Biochemist: The target is a CopG family DNA-binding protein from Photobacterium aphoticum.

Target sequence: MFFSIGIESPKSDNDAYGIAVPALCVGHYGCFSAADSLADVTRCAQDAISSILMCMVDDQFDIRGLVDAGTLVYQTQEDYAHCDTWLMVEVDLSGYLAG

Starting binder: MVKQVSLEELIESGLYEPAAVNRIARILEELNAEDFEIYVDEDSLTIILRDGEEVKFFVKPRRRKKQ

Folding the sequences together gives this model.
Amino acid sequence: MFFSIGIESPKSDNDAYGIAVPALCVGHYGCFSAADSLADVTRCAQDAISSILMCMVDDQFDIRGLVDAGTLVYQTQEDYAHCDTWLMVEVDLSGYLAG
Amino acid sequence: MVKQVSLEELIESGLYEPAAVNRIARILEELNAEDFEIYVDEDSLTIILRDGEEVKFFVKPRRRKKQ
């Protein structure tokens, strides 16, 4: 499955890159990560997605119902207006569905 | 290590993405949560409601503490 991630560039030397995963901000869940460099963003996003997917499976939440609306939809939403860059990352759901 | 925090402490820390903090506040308001506990462990945040329901976030601090 592909997930949209919103990236906010740091405002100061003390800030990391902010990462939001809107498709996992559903129900009683949220998924927000951070990376020290732009090169680490994809890896950090995939780790965060995997962690929330594991929580969802443990709770018997049906991950087959997850939908990514696409970056163009999310970037218009107020909650993600601070994100200056959007990209898609892939995380394989098959390992979580077998459980 | 797991640490119990208040919503006010979470907000005042300034460590987390505002969208994450705002979503937490919105969820608690929608649930009319009166009694809840917030637990933070490294990259996870769990809110335990009075009826045992859980709100689960992956939320990594975006701001570094001052040196």

Structural biologist: Every structure and binding effect here is predicted from modelled interfaces, not measured.

Biochemist: Which way does affinity move with p.Val55Ile/p.Lys60Val/p.Arg62Tyr in the binder?

Structural biologist: It is predicted to stay put, so the starting design remains the current lead. Ile55 and Val60 keep their predecessors' contacts. In the binder's tail, Tyr62 gives up the salt bridge to target Glu8 but retains a backbone hydrogen bond to target Ala16.

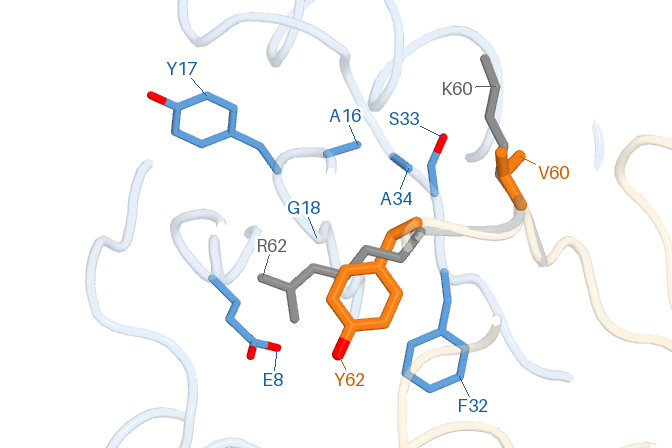
p.Arg62Tyr and p.Lys60Val near target Glu8, Ala16 and Phe32, with old side chains gray, new ones orange and target residues blue. Dashes in these pictures mark polar contacts in a single prediction; a bond that most other predictions lack is treated as absent in the text.

Biochemist: Could p.Arg23Tyr give a tighter hold?

Structural biologist: No, the modelled hold stays similar, and the lead stands. From the binder's second helix, either side chain hydrogen-bonds to the target backbone at Cys25 and Tyr29. The ring adds contact with target Phe32, but binder Phe57 loses its own, perhaps cancelling the gain.

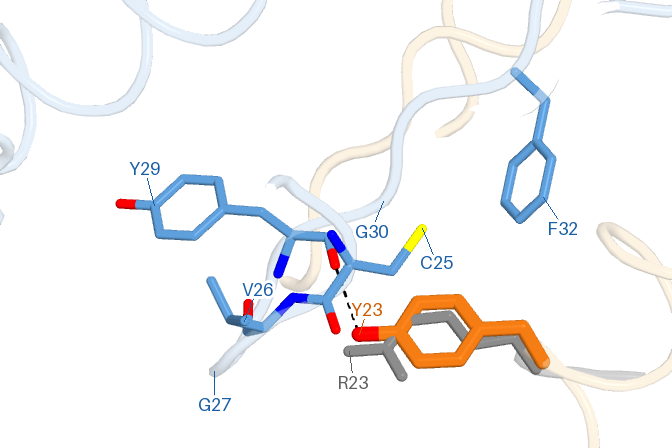
p.Arg23Tyr beside target Cys25, Tyr29 and Phe32.

Biochemist: Would p.Phe58Leu/p.Lys60Arg/p.Arg63Val be expected to raise or lower binding?

Structural biologist: Lower it, most likely, so the variant is dropped. Position 58, on the binder's third strand, faces a target helix, and leucine misses the target's Cys31 and Ser51, which phenylalanine reaches. Arg60 loses target Ala34, and Val63 cannot salt-bridge to target Asp15. Any of these could contribute.

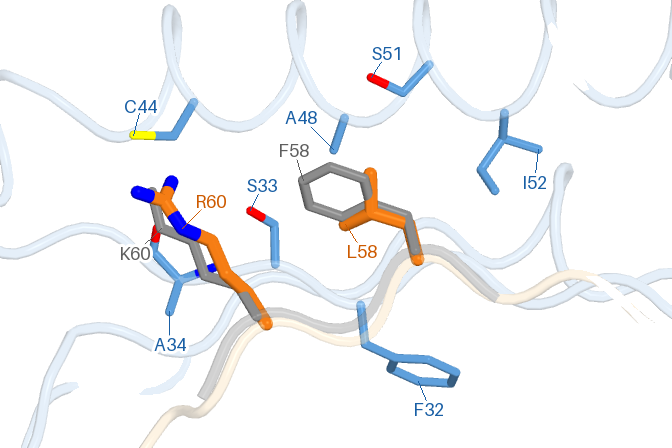
p.Phe58Leu and p.Lys60Arg with target Ser33, Ala48, Ser51 and Ile52.

Biochemist: Does p.Ala19Ser/p.Arg23Leu/p.Arg26Asp weaken the interaction?

Structural biologist: No, the computed interaction is essentially unaffected, and the lead stays. Leu23 forfeits arginine's hydrogen bonds, and Asp26 replaces a salt bridge to target Asp79 with like charges. Possibly Ser19's new hydrogen bond to target His82 and Leu23's contact with target Phe32 compensate.

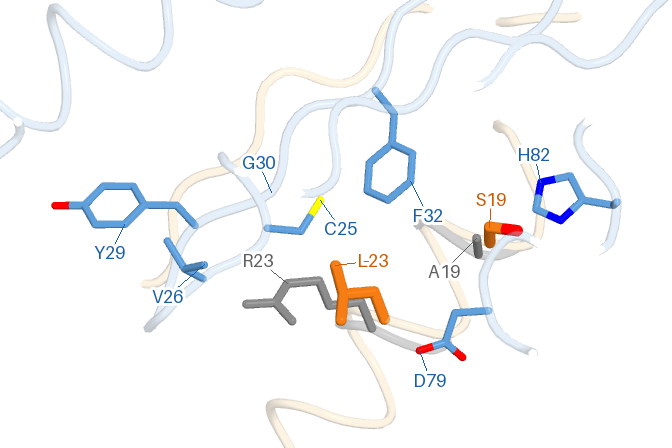
p.Arg23Leu and p.Ala19Ser near target Cys25, Phe32 and His82.

Biochemist: True or false: p.Arg62Met makes a weaker binder.

Structural biologist: False; predicted binding barely shifts, and we keep the lead. The salt bridge to target Glu8 goes, but the backbone bond to target Ala16 survives, and binder Glu17 trades its like-charge encounter with Glu8 for other contacts. That bridge seems dispensable.

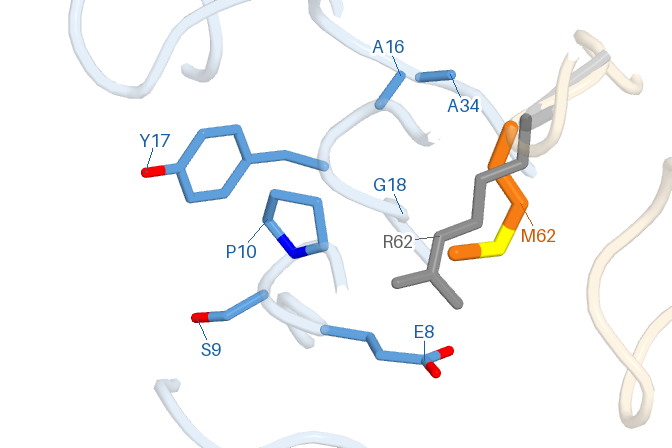
p.Arg62Met beside target Glu8, Ala16 and Gly18.

Biochemist: Where does affinity go with p.Glu17Pro/p.Ile27Ala/p.Phe58Met?

Structural biologist: Downward in the prediction, so the lead is unchanged. Pro17 only grazes the target, Ala27 no longer reaches target His28, and Met58 loses the target's Ser33 and Ser51. Binder Lys56 also loses its backbone bonds to target His28 and Gly30, suggesting a looser pairing of strands.

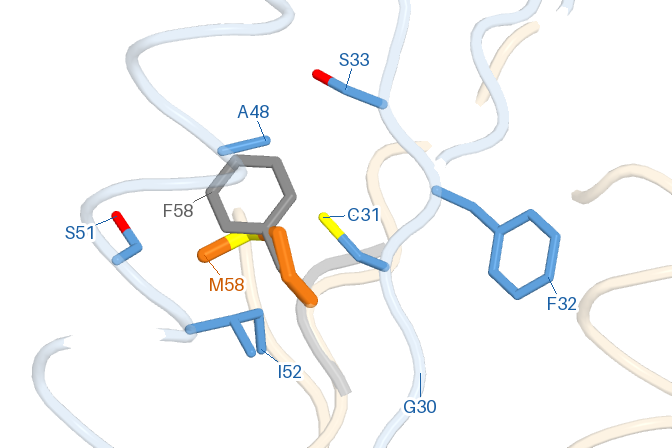
p.Phe58Met among target Cys31, Ala48, Ser51 and Ile52.

Biochemist: Might p.Val59Met tighten the hold?

Structural biologist: Yes, a tighter hold is predicted, and this becomes the current lead. Just past the third strand, valine only brushes target Phe32, whereas Met59 makes a backbone hydrogen bond with it. Since that bond is between main chains, methionine may help by letting the backbone settle differently.

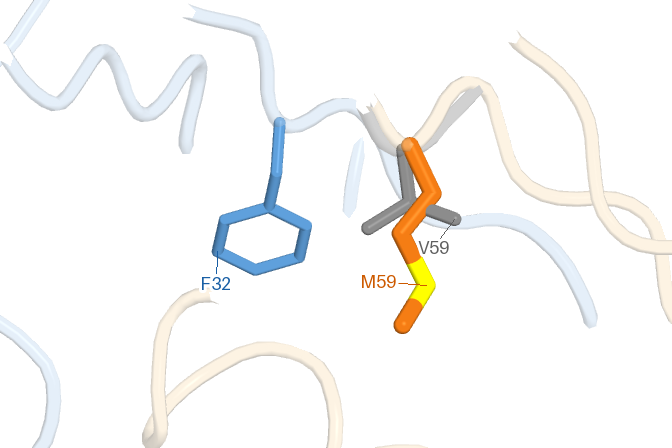
p.Val59Met next to target Phe32.

Biochemist: Against that lead, should p.Ala19Glu/p.Lys60Val raise or lower binding?

Structural biologist: Lower it, by the model, so we set it aside. Glu19 still touches target Phe32 but brings negative charge near target Glu8. Val60 lacks lysine's hydrogen bonds to the backbone of target Phe32 and Ala34. The effects cannot be separated here.

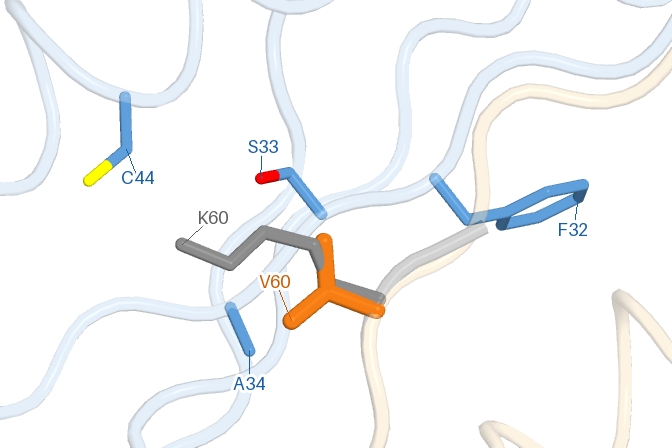
p.Lys60Val beside target Phe32, Ser33 and Ala34.

Biochemist: Is the interaction weakened by p.Lys56Arg/p.Phe57Met/p.Arg62His?

Structural biologist: Yes, the modelled interaction weakens, and the lead stands. Arg56 preserves the salt bridge to target Asp59, but Met57 loses target Tyr29 and His62 loses target Glu8. Earlier variants tolerate losing that Glu8 bridge, so I suspect position 57.

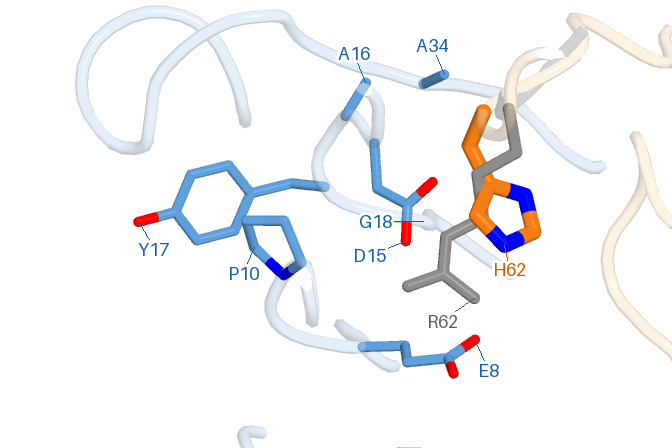
p.Arg62His near target Glu8, Ala16 and Gly18.

Biochemist: True or false: p.Ala19Glu/p.Phe58His/p.Arg62Lys weakens binding.

Structural biologist: False, it is predicted to bind more strongly, and all three substitutions carry forward. His58 still lies against the target's Ala48, Ser51 and Ile52, and its polar ring adds a hydrogen bond to the backbone of target Phe32. Lys62 touches target Glu8 without a salt bridge, and Glu19 again sits near that acid. Histidine is a plausible cause, but it is not isolated.

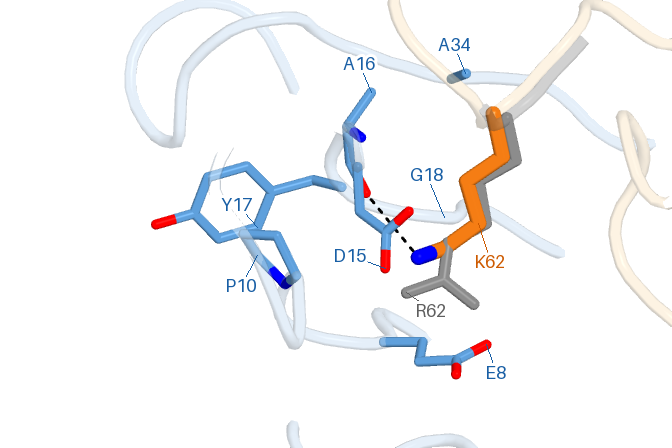
p.Arg62Lys near target Glu8, Ala16 and Gly18.

Biochemist: In which direction does p.Glu17Phe/p.Val55Ile move affinity?

Structural biologist: Upward, as computed, making this the current lead. In the binder's loop, Phe17 gives up glutamate's hydrogen bond to target Ile19 and rests against the target's Glu8 and Gly18. An uncharged ring may suit that acidic neighbourhood. Ile55 touches target His28 as valine does, and may share the credit.

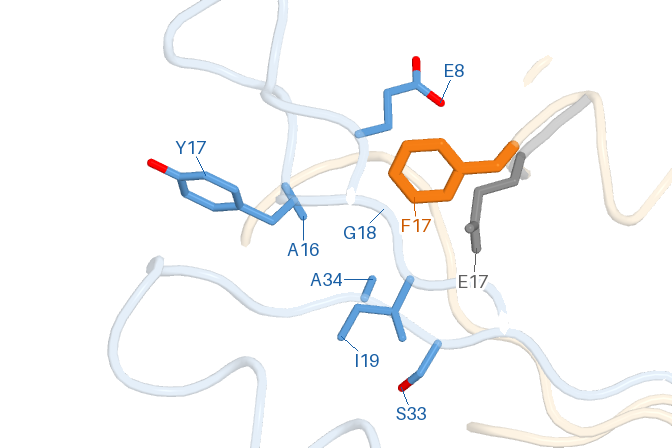
p.Glu17Phe beside target Glu8, Gly18 and Ile19.

Biochemist: Could p.Lys60Val alone give a tighter hold?

Structural biologist: No, a looser one is predicted, so lysine stays. In this lead Lys60 hardly meets the target, while valine sits against target Ser33 and Ala34. Binder Lys62 loses target Asp15, but Arg64 gains a salt bridge to target Asp36. The contacts do not clearly explain the decline.

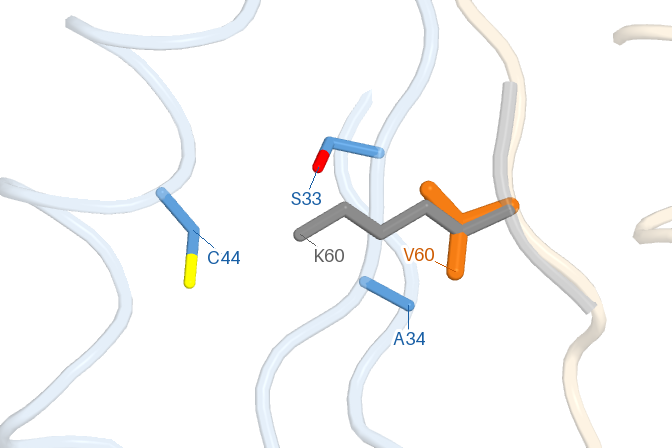
p.Lys60Val with target Ser33, Ala34 and Cys44.

Biochemist: Would you expect p.Glu19Ala/p.His58Phe/p.Lys60Ile to raise or lower binding?

Structural biologist: Lower it sharply, by prediction, and it is discarded. Ala19 loses the hydrogen bond that Glu19 now makes to target His82. Phe58 cannot supply histidine's extra bond to the backbone of target Phe32, and Ile60 contacts only target Ala34. The lost polar bonds may matter, though another branched residue at 60 is also suspect.

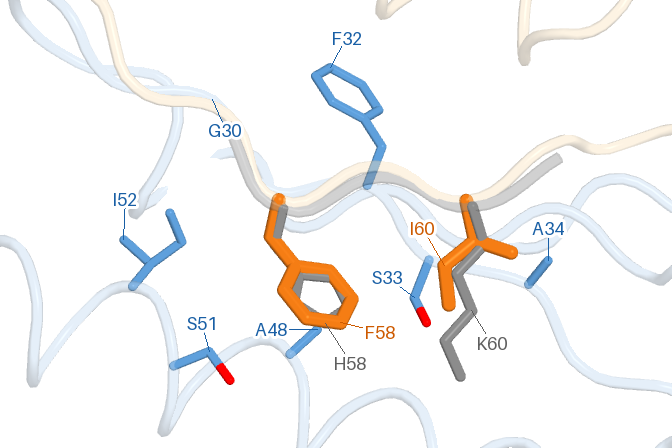
p.His58Phe and p.Lys60Ile with target Phe32, Ala34, Ala48 and Ile52.

Biochemist: Does p.Phe57Leu/p.His58Tyr weaken the interaction?

Structural biologist: Yes, the computed interaction is far weaker, so the lead stays. Leu57 loses target Phe32, and Tyr58 keeps the helix contacts but lacks histidine's extra hydrogen bond. Binder Met59's backbone bond to that phenylalanine disappears too, although Lys60 gains one. The fit around target Phe32 is probably disturbed.

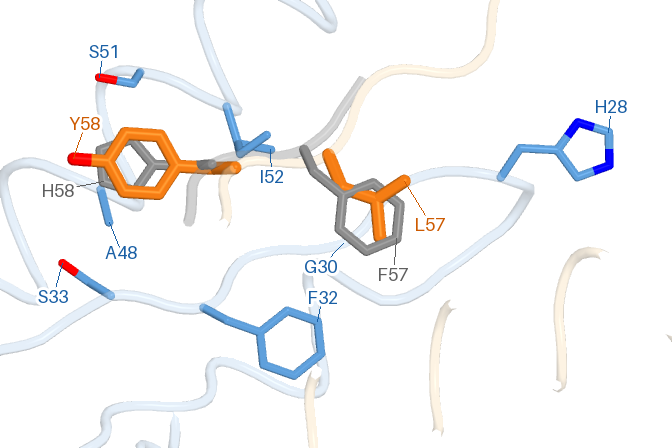
p.His58Tyr and p.Phe57Leu with target Tyr29, Phe32, Ala48 and Ile52.

Biochemist: True or false: p.Ala20Lys/p.Arg23His/p.Lys62Met makes a weaker binder.

Structural biologist: True, much weaker in the prediction, and it is not kept. Met62 preserves lysine's contacts, but His23 loses arginine's hydrogen bonds to the target backbone from Cys25 to Tyr29. Lys20 gains bonds to target Ile19 and Ser33, yet binder Ile27 and Leu31 lose target His28. Since an earlier variant tolerates Leu23, lysine's bulk displacing the helix is a reasonable guess.

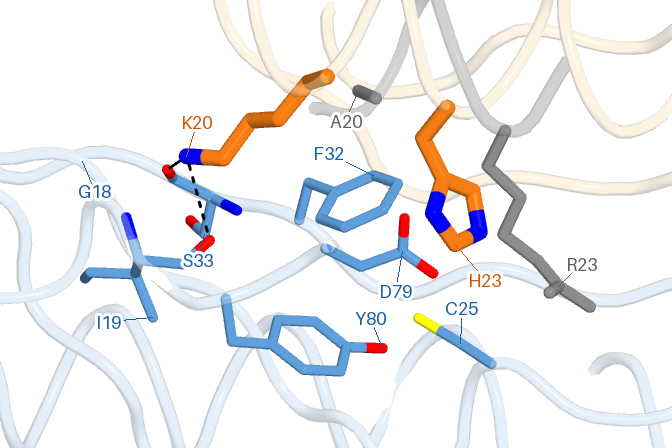
p.Arg23His and p.Ala20Lys near target Ile19, Cys25, Phe32 and Asp79.

Biochemist: Which way does affinity move with p.Phe57Met alone?

Structural biologist: Downward in the model, so phenylalanine stays. Its ring spans the target's Tyr29, Gly30 and Phe32, whereas methionine loses Tyr29. A broad aromatic face probably fits this surface better than a flexible chain.

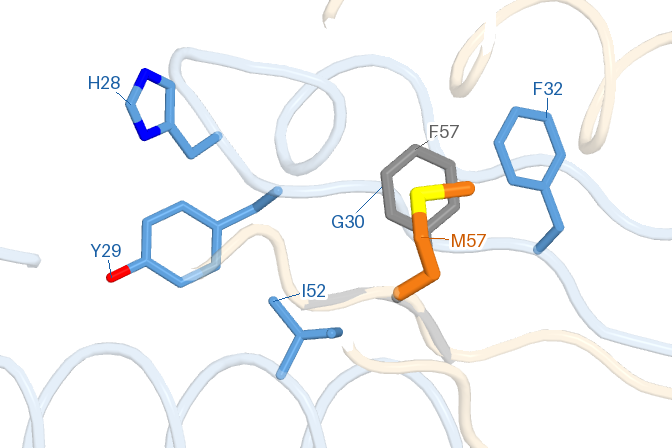
p.Phe57Met beside target Tyr29, Gly30 and Phe32.

Biochemist: Which design comes out best overall?

Structural biologist: The one carrying p.Glu17Phe/p.Ala19Glu/p.Val55Ile/p.Phe58His/p.Val59Met/p.Arg62Lys. It is predicted to bind far better than the start, with a confidently modelled interface.

Final binder: MVKQVSLEELIESGLYFPEAVNRIARILEELNAEDFEIYVDEDSLTIILRDGEEIKFHMKPKRRKKQ

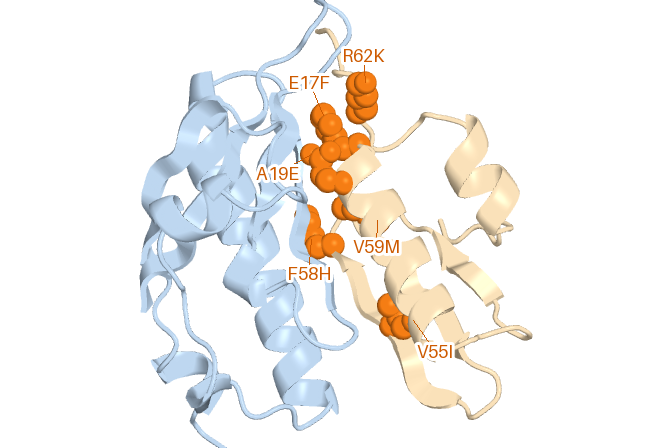
The whole final complex, with the target pale blue, the binder pale orange and side chains that differ from the start as orange spheres.

Biochemist: What does this target want from a binder?

Structural biologist: The predictions favor a binder strand, from 56 to 59, that pairs with the target backbone at His28, Gly30 and Phe32. Along it, Lys56 offers a positive charge to target Asp59, Phe57 an aromatic face and His58 a hydrogen-bonding ring, followed by methionine at 59. Only Phe57 and Met59 among these have support from single substitutions.

Elsewhere, the best design keeps binder position 20 small against target Phe32, hydrophobic residues at 27, 31 and 55 around target His28, Phe17 near target Glu8, and Glu19 bonded to target His82. Binder positions 23 and 62 accept some variety. The predictions argue against losing the ring at 57 or putting valine at 60 in the improved binder and, less certainly, against replacing His58 or enlarging Ala20.